The target was an IrrE N-terminal-like domain-containing protein from Corynebacterium aquilae, possibly one domain of it: MAYSAGIRIIWHNGHARGYYDNERRVISLRNGMSDREARSTLAHELGHALHGDTPTPDPVLHARQERRANEFAARLLIDPAELAVAEAAYGADTFTLARELDVSPHLIDTFRATVRTR

The starting binder was a nanobody, numbered here sequentially along its chain: QVQLVESGGGLVQPGGSLRLSCAASGFTFPVLLHAWFRQAPGKEREGVSWLIPQSDTATYVDSVKDRFTISRHNANNTVYLQMNMLKPEDTAIYYCAAVAFEIGFLEIVILIYWGQGTQVTVSS

A model of the two together, with the target as the first chain:
Amino acid sequence: MAYSAGIRIIWHNGHARGYYDNERRVISLRNGMSDREARSTLAHELGHALHGDTPTPDPVLHARQERRANEFAARLLIDPAELAVAEAAYGADTFTLARELDVSPHLIDTFRATVRTR
Amino acid sequence: QVQLVESGGGLVQPGGSLRLSCAASGFTFPVLLHAWFRQAPGKEREGVSWLIPQSDTATYVDSVKDRFTISRHNANNTVYLQMNMLKPEDTAIYYCAAVAFEIGFLEIVILIYWGQGTQVTVSS
Repeated sequence: MAYSAGIRIIWHNGHARGYYDNERRVISLRNGMSDREARSTLAHELGHALHGDTPTPDPVLHARQERRANEFAARLLIDPAELAVAEAAYGADTFTLARELDVSPHLIDTFRATVRTR
Repeated sequence: QVQLVESGGGLVQPGGSLRLSCAASGFTFPVLLHAWFRQAPGKEREGVSWLIPQSDTATYVDSVKDRFTISRHNANNTVYLQMNMLKPEDTAIYYCAAVAFEIGFLEIVILIYWGQGTQVTVSS
């Protein structure tokens, strides 16, 4: 038997680029982001949703939650073969690669540092 | 209507193998992601492996890399997790998951489906 969790995508104004609210089952994205940033933020928040993450004041646990969400987003959005081709064509600059692969720059860094080397 | 049915769990000695199956049925939307998660006693649920059907891209967390293999068989809509060289720390309830988007008139909804889980116990 399968259980479903419907997660609505809503939009907000304010400081944070996105958040996942486990109690309300929503992902909220900040208005005004580029498509690249919105897509990357959504993938990050989906990582929180799949892990059932909730807000925590513990900085060690918070960092772990953020790391897992970033690694999930990088693995979901970055095709290793496409990154290798882009590196060969354009070099290793994170911002150039982020533009070519249409993801936020920090996901390029995450992929290289944790996903590719592991 | 949607069903995810795990099978293949059990008790195995260290170094042994198990093959988990997740039979999926009843989807009316494209499945964008298949995944295996596990939850050990007293621990948080953690991702193990993901499969993106469109690109046939498989991903693994470091602790299972080179020991576990995720795959799918399109004809029977089943996702597998082959688990080799099992260790006591692999003991957990293993869940399959599927993620789909539903694009409605007023909103996009992410649908996450979970199976009920299958127990894997690795013990001498």

The site had two parts. The target's strand from Y3 to I9 paired with the binder's CDR3 and the framework just after it, beside target helix residues L46, L50 and H51. Another helix, bearing F72, R75 and L76, faced the binder's CDR1 and CDR2. Nothing was assayed: all structures and effects on binding were computed. Each step was compared with the reference, the best design up to that point.

The first step made two substitutions in CDR3, V to L at position 99 and I to M at position 110. V99 had rested on target L50, while I110 had formed a backbone hydrogen bond with target I7 and packed against I9 and L46. The prediction was a much worse binder. No reliable pose emerged, so new contacts could not be assigned. Longer side chains may have crowded this hydrophobic surface.

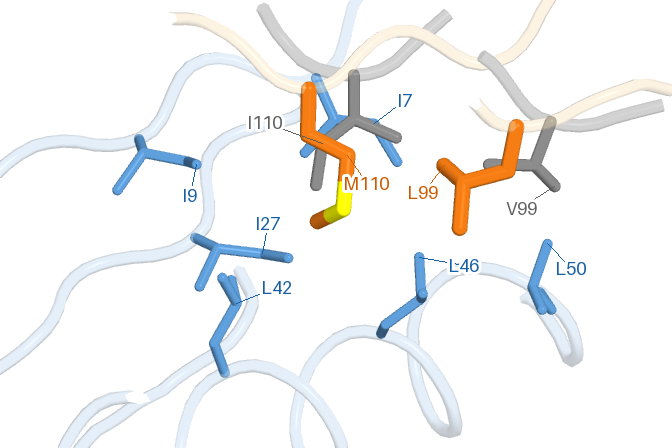
V to L at position 99 and I to M at position 110 near target I7, I9, L46 and L50, with old side chains gray, new ones orange and target residues blue. The close-ups each come from a single predicted structure, whose polar contacts are dashed; only those that persist from model to model count as bonds in the text.

The second step changed L to K at position 111 in CDR3, where the leucine had only grazed target A5 and G6. Predicted binding stayed about level, and the reference was kept. The lysine lay against G6. Side chains alternate sides along a strand, so this one probably pointed away from the hydrophobic surface and could accommodate a charge.

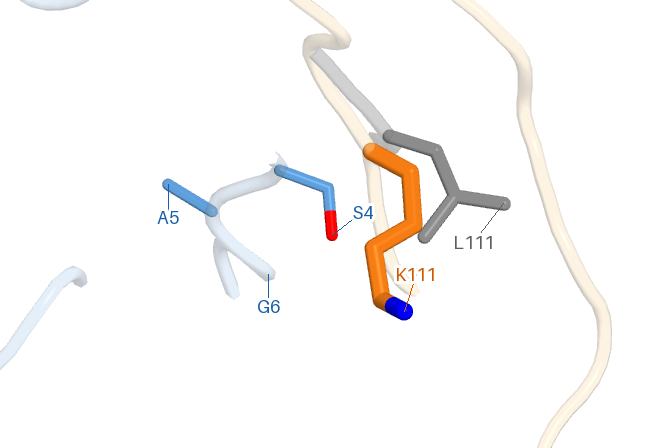
L to K at position 111, beside target S4, A5 and G6.

The third step combined L to P at position 33 in CDR1 with I to S at position 112 in CDR3. L33 had touched target F72; I112 had hydrogen-bonded through its backbone to target A5 and packed against I7 and L50. The pair greatly hindered predicted binding, and the complex could not be modelled with confidence. Serine gives up hydrophobic bulk and proline constrains the backbone, so either could have been responsible.

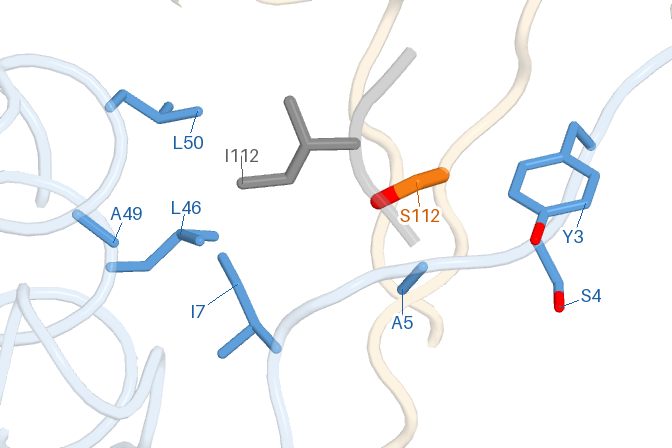
I to S at position 112, near target A5, I7 and L50.

The fourth step changed L to Y at position 33 and I to L at position 52 in CDR2. The old residues had contacted target F72 and L76, respectively. The variant was predicted to bind far more loosely than the reference. Its placement was uncertain, though a bulkier ring or altered branching could have spoiled the fit against the helix.

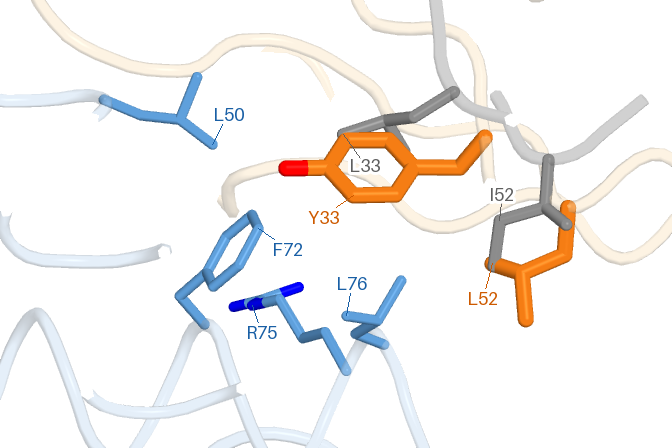
L to Y at position 33 and I to L at position 52, near target F72, R75 and L76.

The fifth step made three CDR3 substitutions: I to V at position 110, L to V at position 111 and Y to L at position 113. The old residues had met the target's strand at I7 and I9, at A5 and G6, and at S4, respectively, with I110 also reaching L46. Predicted affinity was lowered. There was no dependable pose to inspect, but all three side chains shrank and may have covered less of the target.

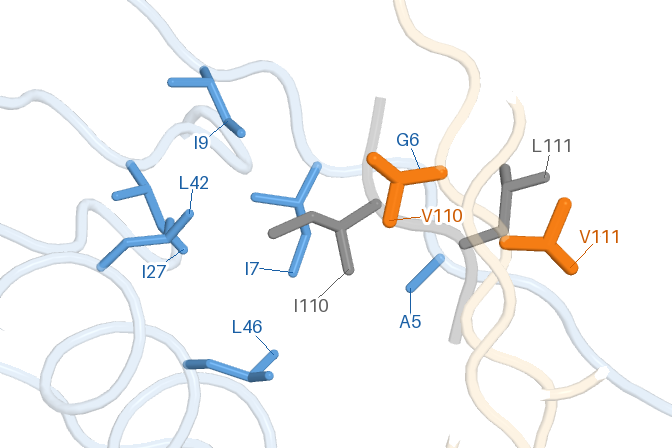
I to V at position 110 and L to V at position 111, laid onto the earlier design's pose near target A5, G6, I7, I9 and L46.

The sixth step changed T to R at position 57 in CDR2 and L to T at position 111. T57 had made no lasting contact, and L111 had brushed target A5 and G6. The outcome was a large predicted gain in binding, and this design became the reference. R57 hydrogen-bonded to the backbone of target R75, L76 and I78 and lay against D79, while T111 touched G6. Arginine's long, positive side chain suits the carbonyl oxygens exposed at a helix end, a plausible source of the gain, although this step did not separate the two substitutions.

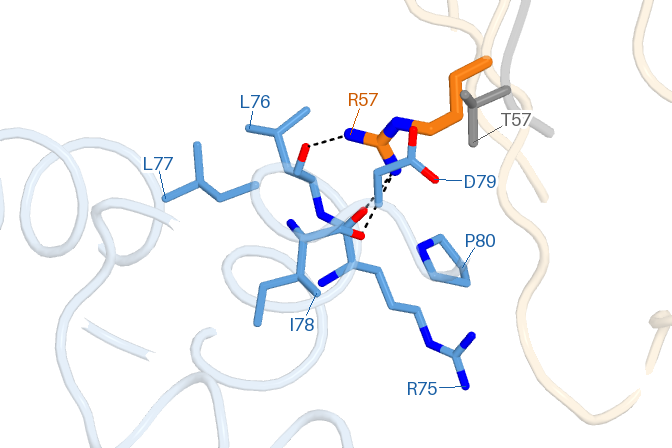
T to R at position 57, beside target R75, L76, I78 and D79.

The seventh step changed P to I at position 53 and A to G at position 58, both in CDR2, and I to E at position 108 in CDR3. Only I108 had made a steady contact, a backbone hydrogen bond with target I9. The model predicted a better binder, and all three were carried forward. E108 kept that bond and also packed against I9, while I53 and G58 remained out of steady contact. Elsewhere, binder R57 gained a salt bridge with target D79, and binder L33 left F72. No single substitution could be credited.

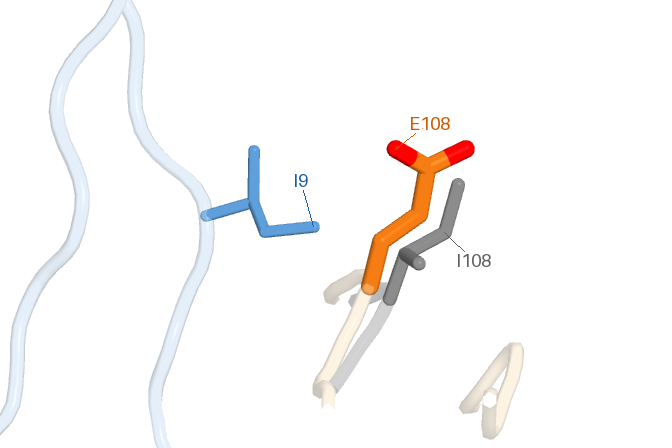
I to E at position 108, beside target I9.

The eighth step changed R to K at position 57, T to S at position 59 in CDR2 and I to H at position 112. R57 had engaged the target's helix end and D79, T59 had touched R75, and I112 had paired with A5 while packing against I7, A49 and L50. Predicted binding dropped sharply, leaving no trustworthy pose. Lysine offers fewer hydrogen-bond donors than arginine, and histidine is polar for such a hydrophobic spot, but the cause remained unresolved.

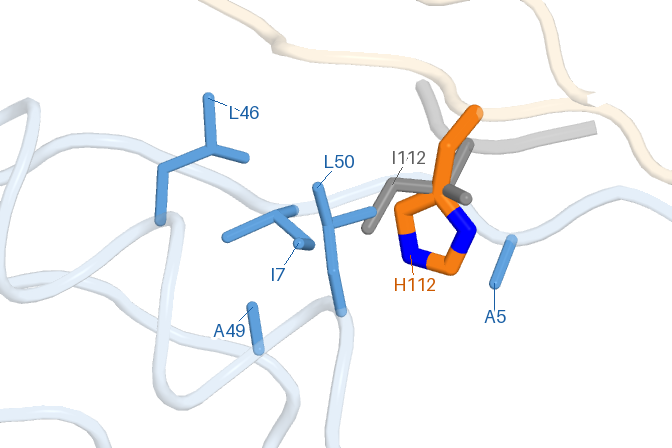
I to H at position 112, near target A5, I7, A49 and L50.

The ninth step changed only T to F at position 59, where the threonine had touched target R75. This helped predicted binding, and the variant became the reference. F59 packed against target F72, R75 and L76. Its flat, nonpolar ring probably covered a patch of helix that threonine was too small to span, outweighing a few contacts lost elsewhere, including binder R57's hydrogen bond to I78.

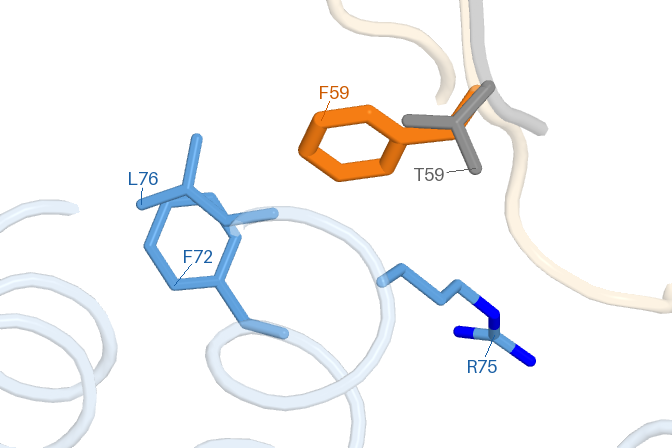
T to F at position 59, beside target F72, R75 and L76.

The tenth step paired F to L at position 59 with I to F at position 112. F59 had covered target F72, R75 and L76, and I112 had sat against I7, A49 and L50. The variant was expected to bind much less tightly than the reference, and no credible pose was found. Removing a ring from one patch and crowding one into the other were both possible causes.

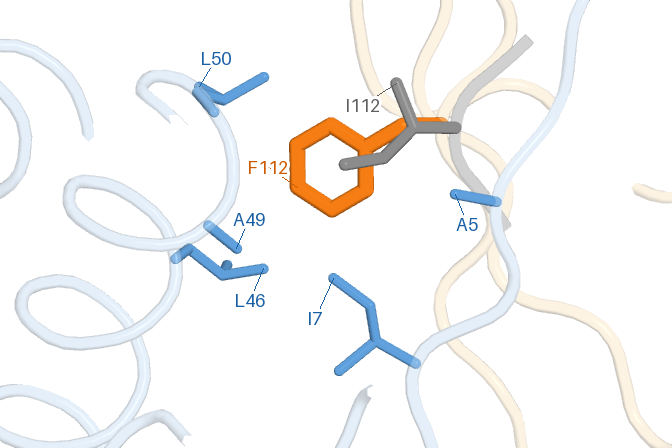
I to F at position 112, near target A5, I7, A49 and L50.

The eleventh step changed R to S at position 57 and F to T at position 59. R57 had bonded to the backbone of target R75 and L76 and touched D79, next to F59's patch on the helix. Predicted affinity was greatly lowered. S57 made no steady contact, and T59 reached only R75. Both side chains appeared too short to do the work of those they replaced.

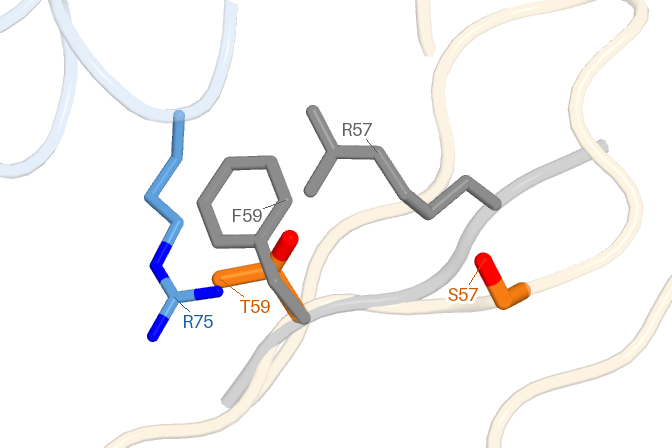
R to S at position 57 and F to T at position 59, with the old binder laid onto the new pose near target R75.

The twelfth step changed F to Y at position 59, adding a hydroxyl to the ring that had contacted target F72, R75 and L76. The result was a large predicted loss of binding. Y59 retained only R75. Nearby, binder L33 lost the contact it had by then formed with target L76, and binder G47 lost a backbone hydrogen bond to target H51. The hydroxyl probably found no room or polar partner there and displaced the ring.

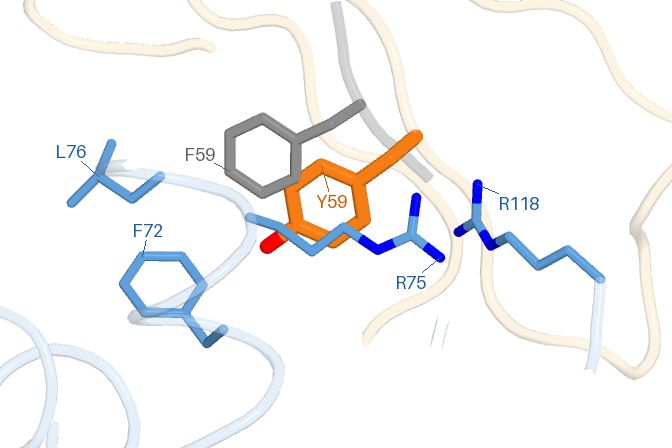
F to Y at position 59, near target F72, R75, L76 and R118.

The thirteenth step changed R to I at position 57, where the arginine had bonded to the backbone of target R75 and L76 and rested on D79. The computed result was a much worse binder. I57 still touched D79, but its side chain could make no hydrogen bonds. This isolated substitution suggested that the position needed polar bonding to the helix end, and that packing alone was insufficient.

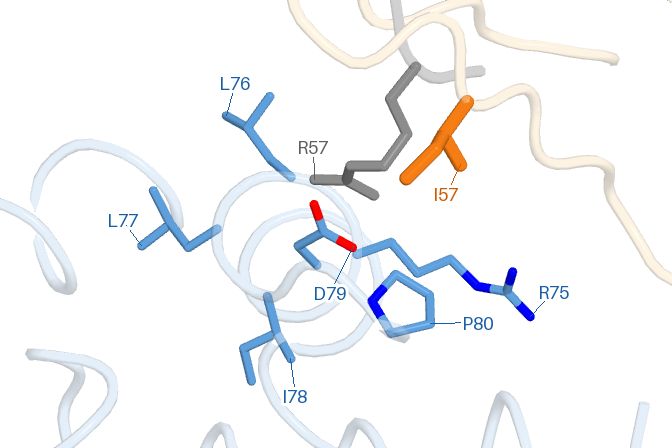
R to I at position 57, beside target R75, L76, I78 and D79.

The fourteenth step combined R to M at position 57 with F to D at position 59, replacing the residues that held the target's helix end and its F72, R75 and L76 patch. Predicted binding fell steeply. The binder shifted on the target, with M57 against R75 and D59 scarcely reaching it. Methionine has length without arginine's hydrogen-bond donors, and aspartate's charge apparently could not make up for lost nonpolar packing, even near a target arginine.

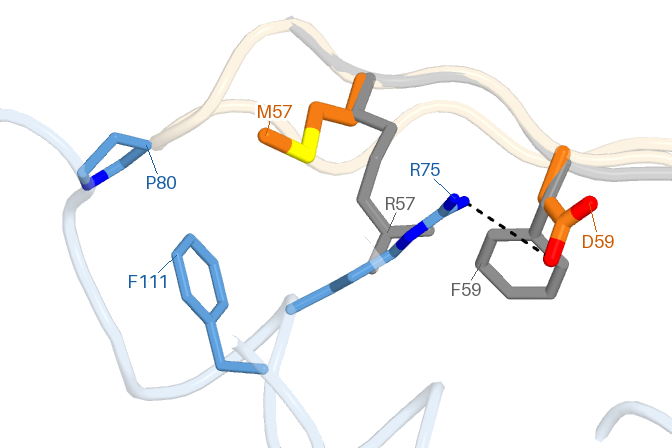
R to M at position 57 and F to D at position 59, with the old binder laid onto the new pose near target R75 and P80.

The fifteenth step changed L to Y at position 33 and I to L at position 112. L33 had touched target L76, and I112 had paired with A5 and packed against I7, A49 and L50. Together they strongly hindered predicted binding. Y33 still touched L76, and L112 kept everything except A49, so the contacts did little to explain so large a loss. Tyrosine at 33 had also featured in the fourth step, but neither substitution was tested alone.

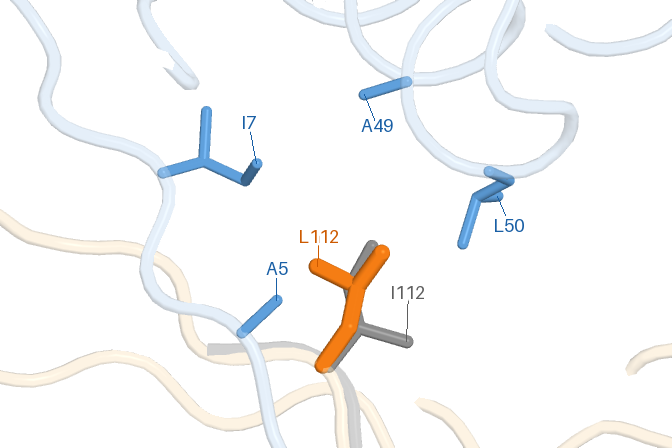
I to L at position 112, near target A5, I7, A49 and L50.

The sixteenth step changed W to M at position 50 in CDR2, where the tryptophan had packed against target F72. The variant was predicted to be far looser than the reference. M50 reached both F72 and R75, but binder F59 lost its contact with F72, and binder L33 lost L76. The broad, rigid tryptophan probably supported its neighbours' packing in a way that flexible methionine could not.

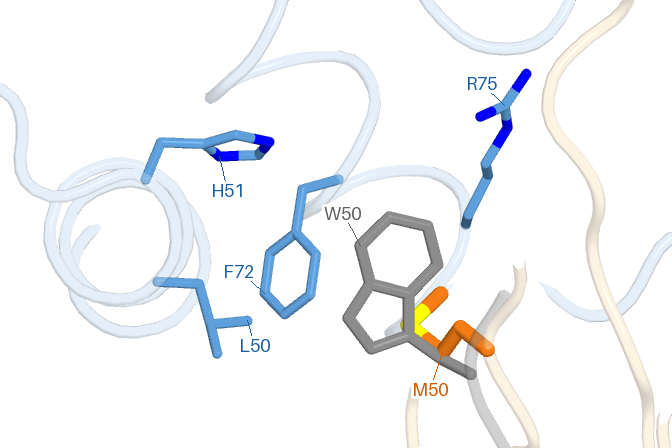
W to M at position 50, near target L50, H51, F72 and R75.

The seventeenth step changed F to L at position 59 alone, removing the ring that had spanned target F72, R75 and L76. Predicted affinity was much reduced. L59 touched only R75, and binder L33 and G47 lost their target contacts, as they had with tyrosine. Hydrophobicity without the ring's shape and reach seemed inadequate. This substitution could therefore have accounted for the tenth step's loss by itself.

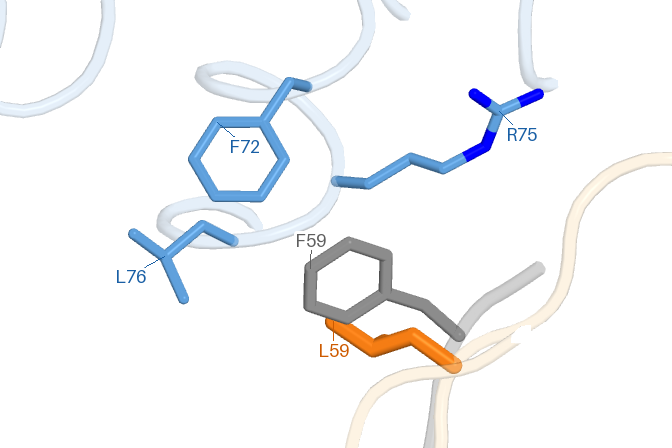
F to L at position 59, near target F72, R75 and L76.

The best design overall was the one from the ninth step, confidently modelled and predicted to bind far better than the start. It carried P to I at position 53, T to R at 57, A to G at 58, T to F at 59, I to E at 108 and L to T at 111: QVQLVESGGGLVQPGGSLRLSCAASGFTFPVLLHAWFRQAPGKEREGVSWLIIQSDRGFYVDSVKDRFTISRHNANNTVYLQMNMLKPEDTAIYYCAAVAFEIGFLEEVITIYWGQGTQVTVSS

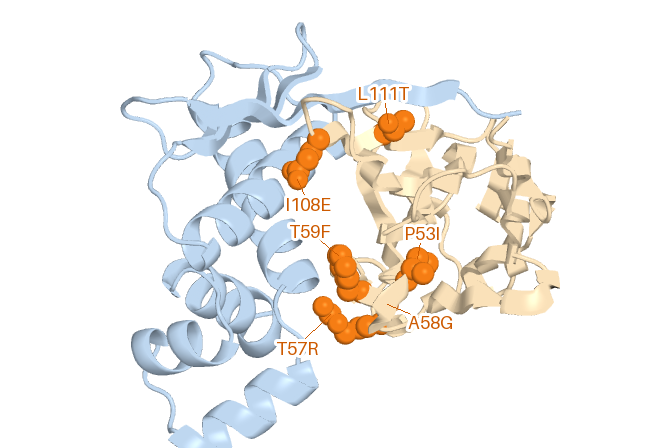
The whole final complex, with the target pale blue, the binder pale orange and side chains that differ from the start shown as orange spheres.

On the target's helix, the predictions favored arginine at binder position 57, bonding to the backbone of R75 and L76 beside D79. They favored phenylalanine at 59, covering F72, R75 and L76, with tryptophan at 50 against F72. Single substitutions supported all three choices and argued against isoleucine at 57, threonine, tyrosine or leucine at 59, and methionine at 50.

Along the target's strand, the favored designs kept backbone pairing through binder positions 108, 110, 112 and 114, with isoleucines at 110 and 112 against the hydrophobic surface around target I7, I9 and L50. Every variant that altered either isoleucine, or binder L33, was predicted to bind worse, though always alongside other substitutions, so retaining them was the cautious choice. Position 111 accepted charged or polar side chains and appeared the safest place to vary.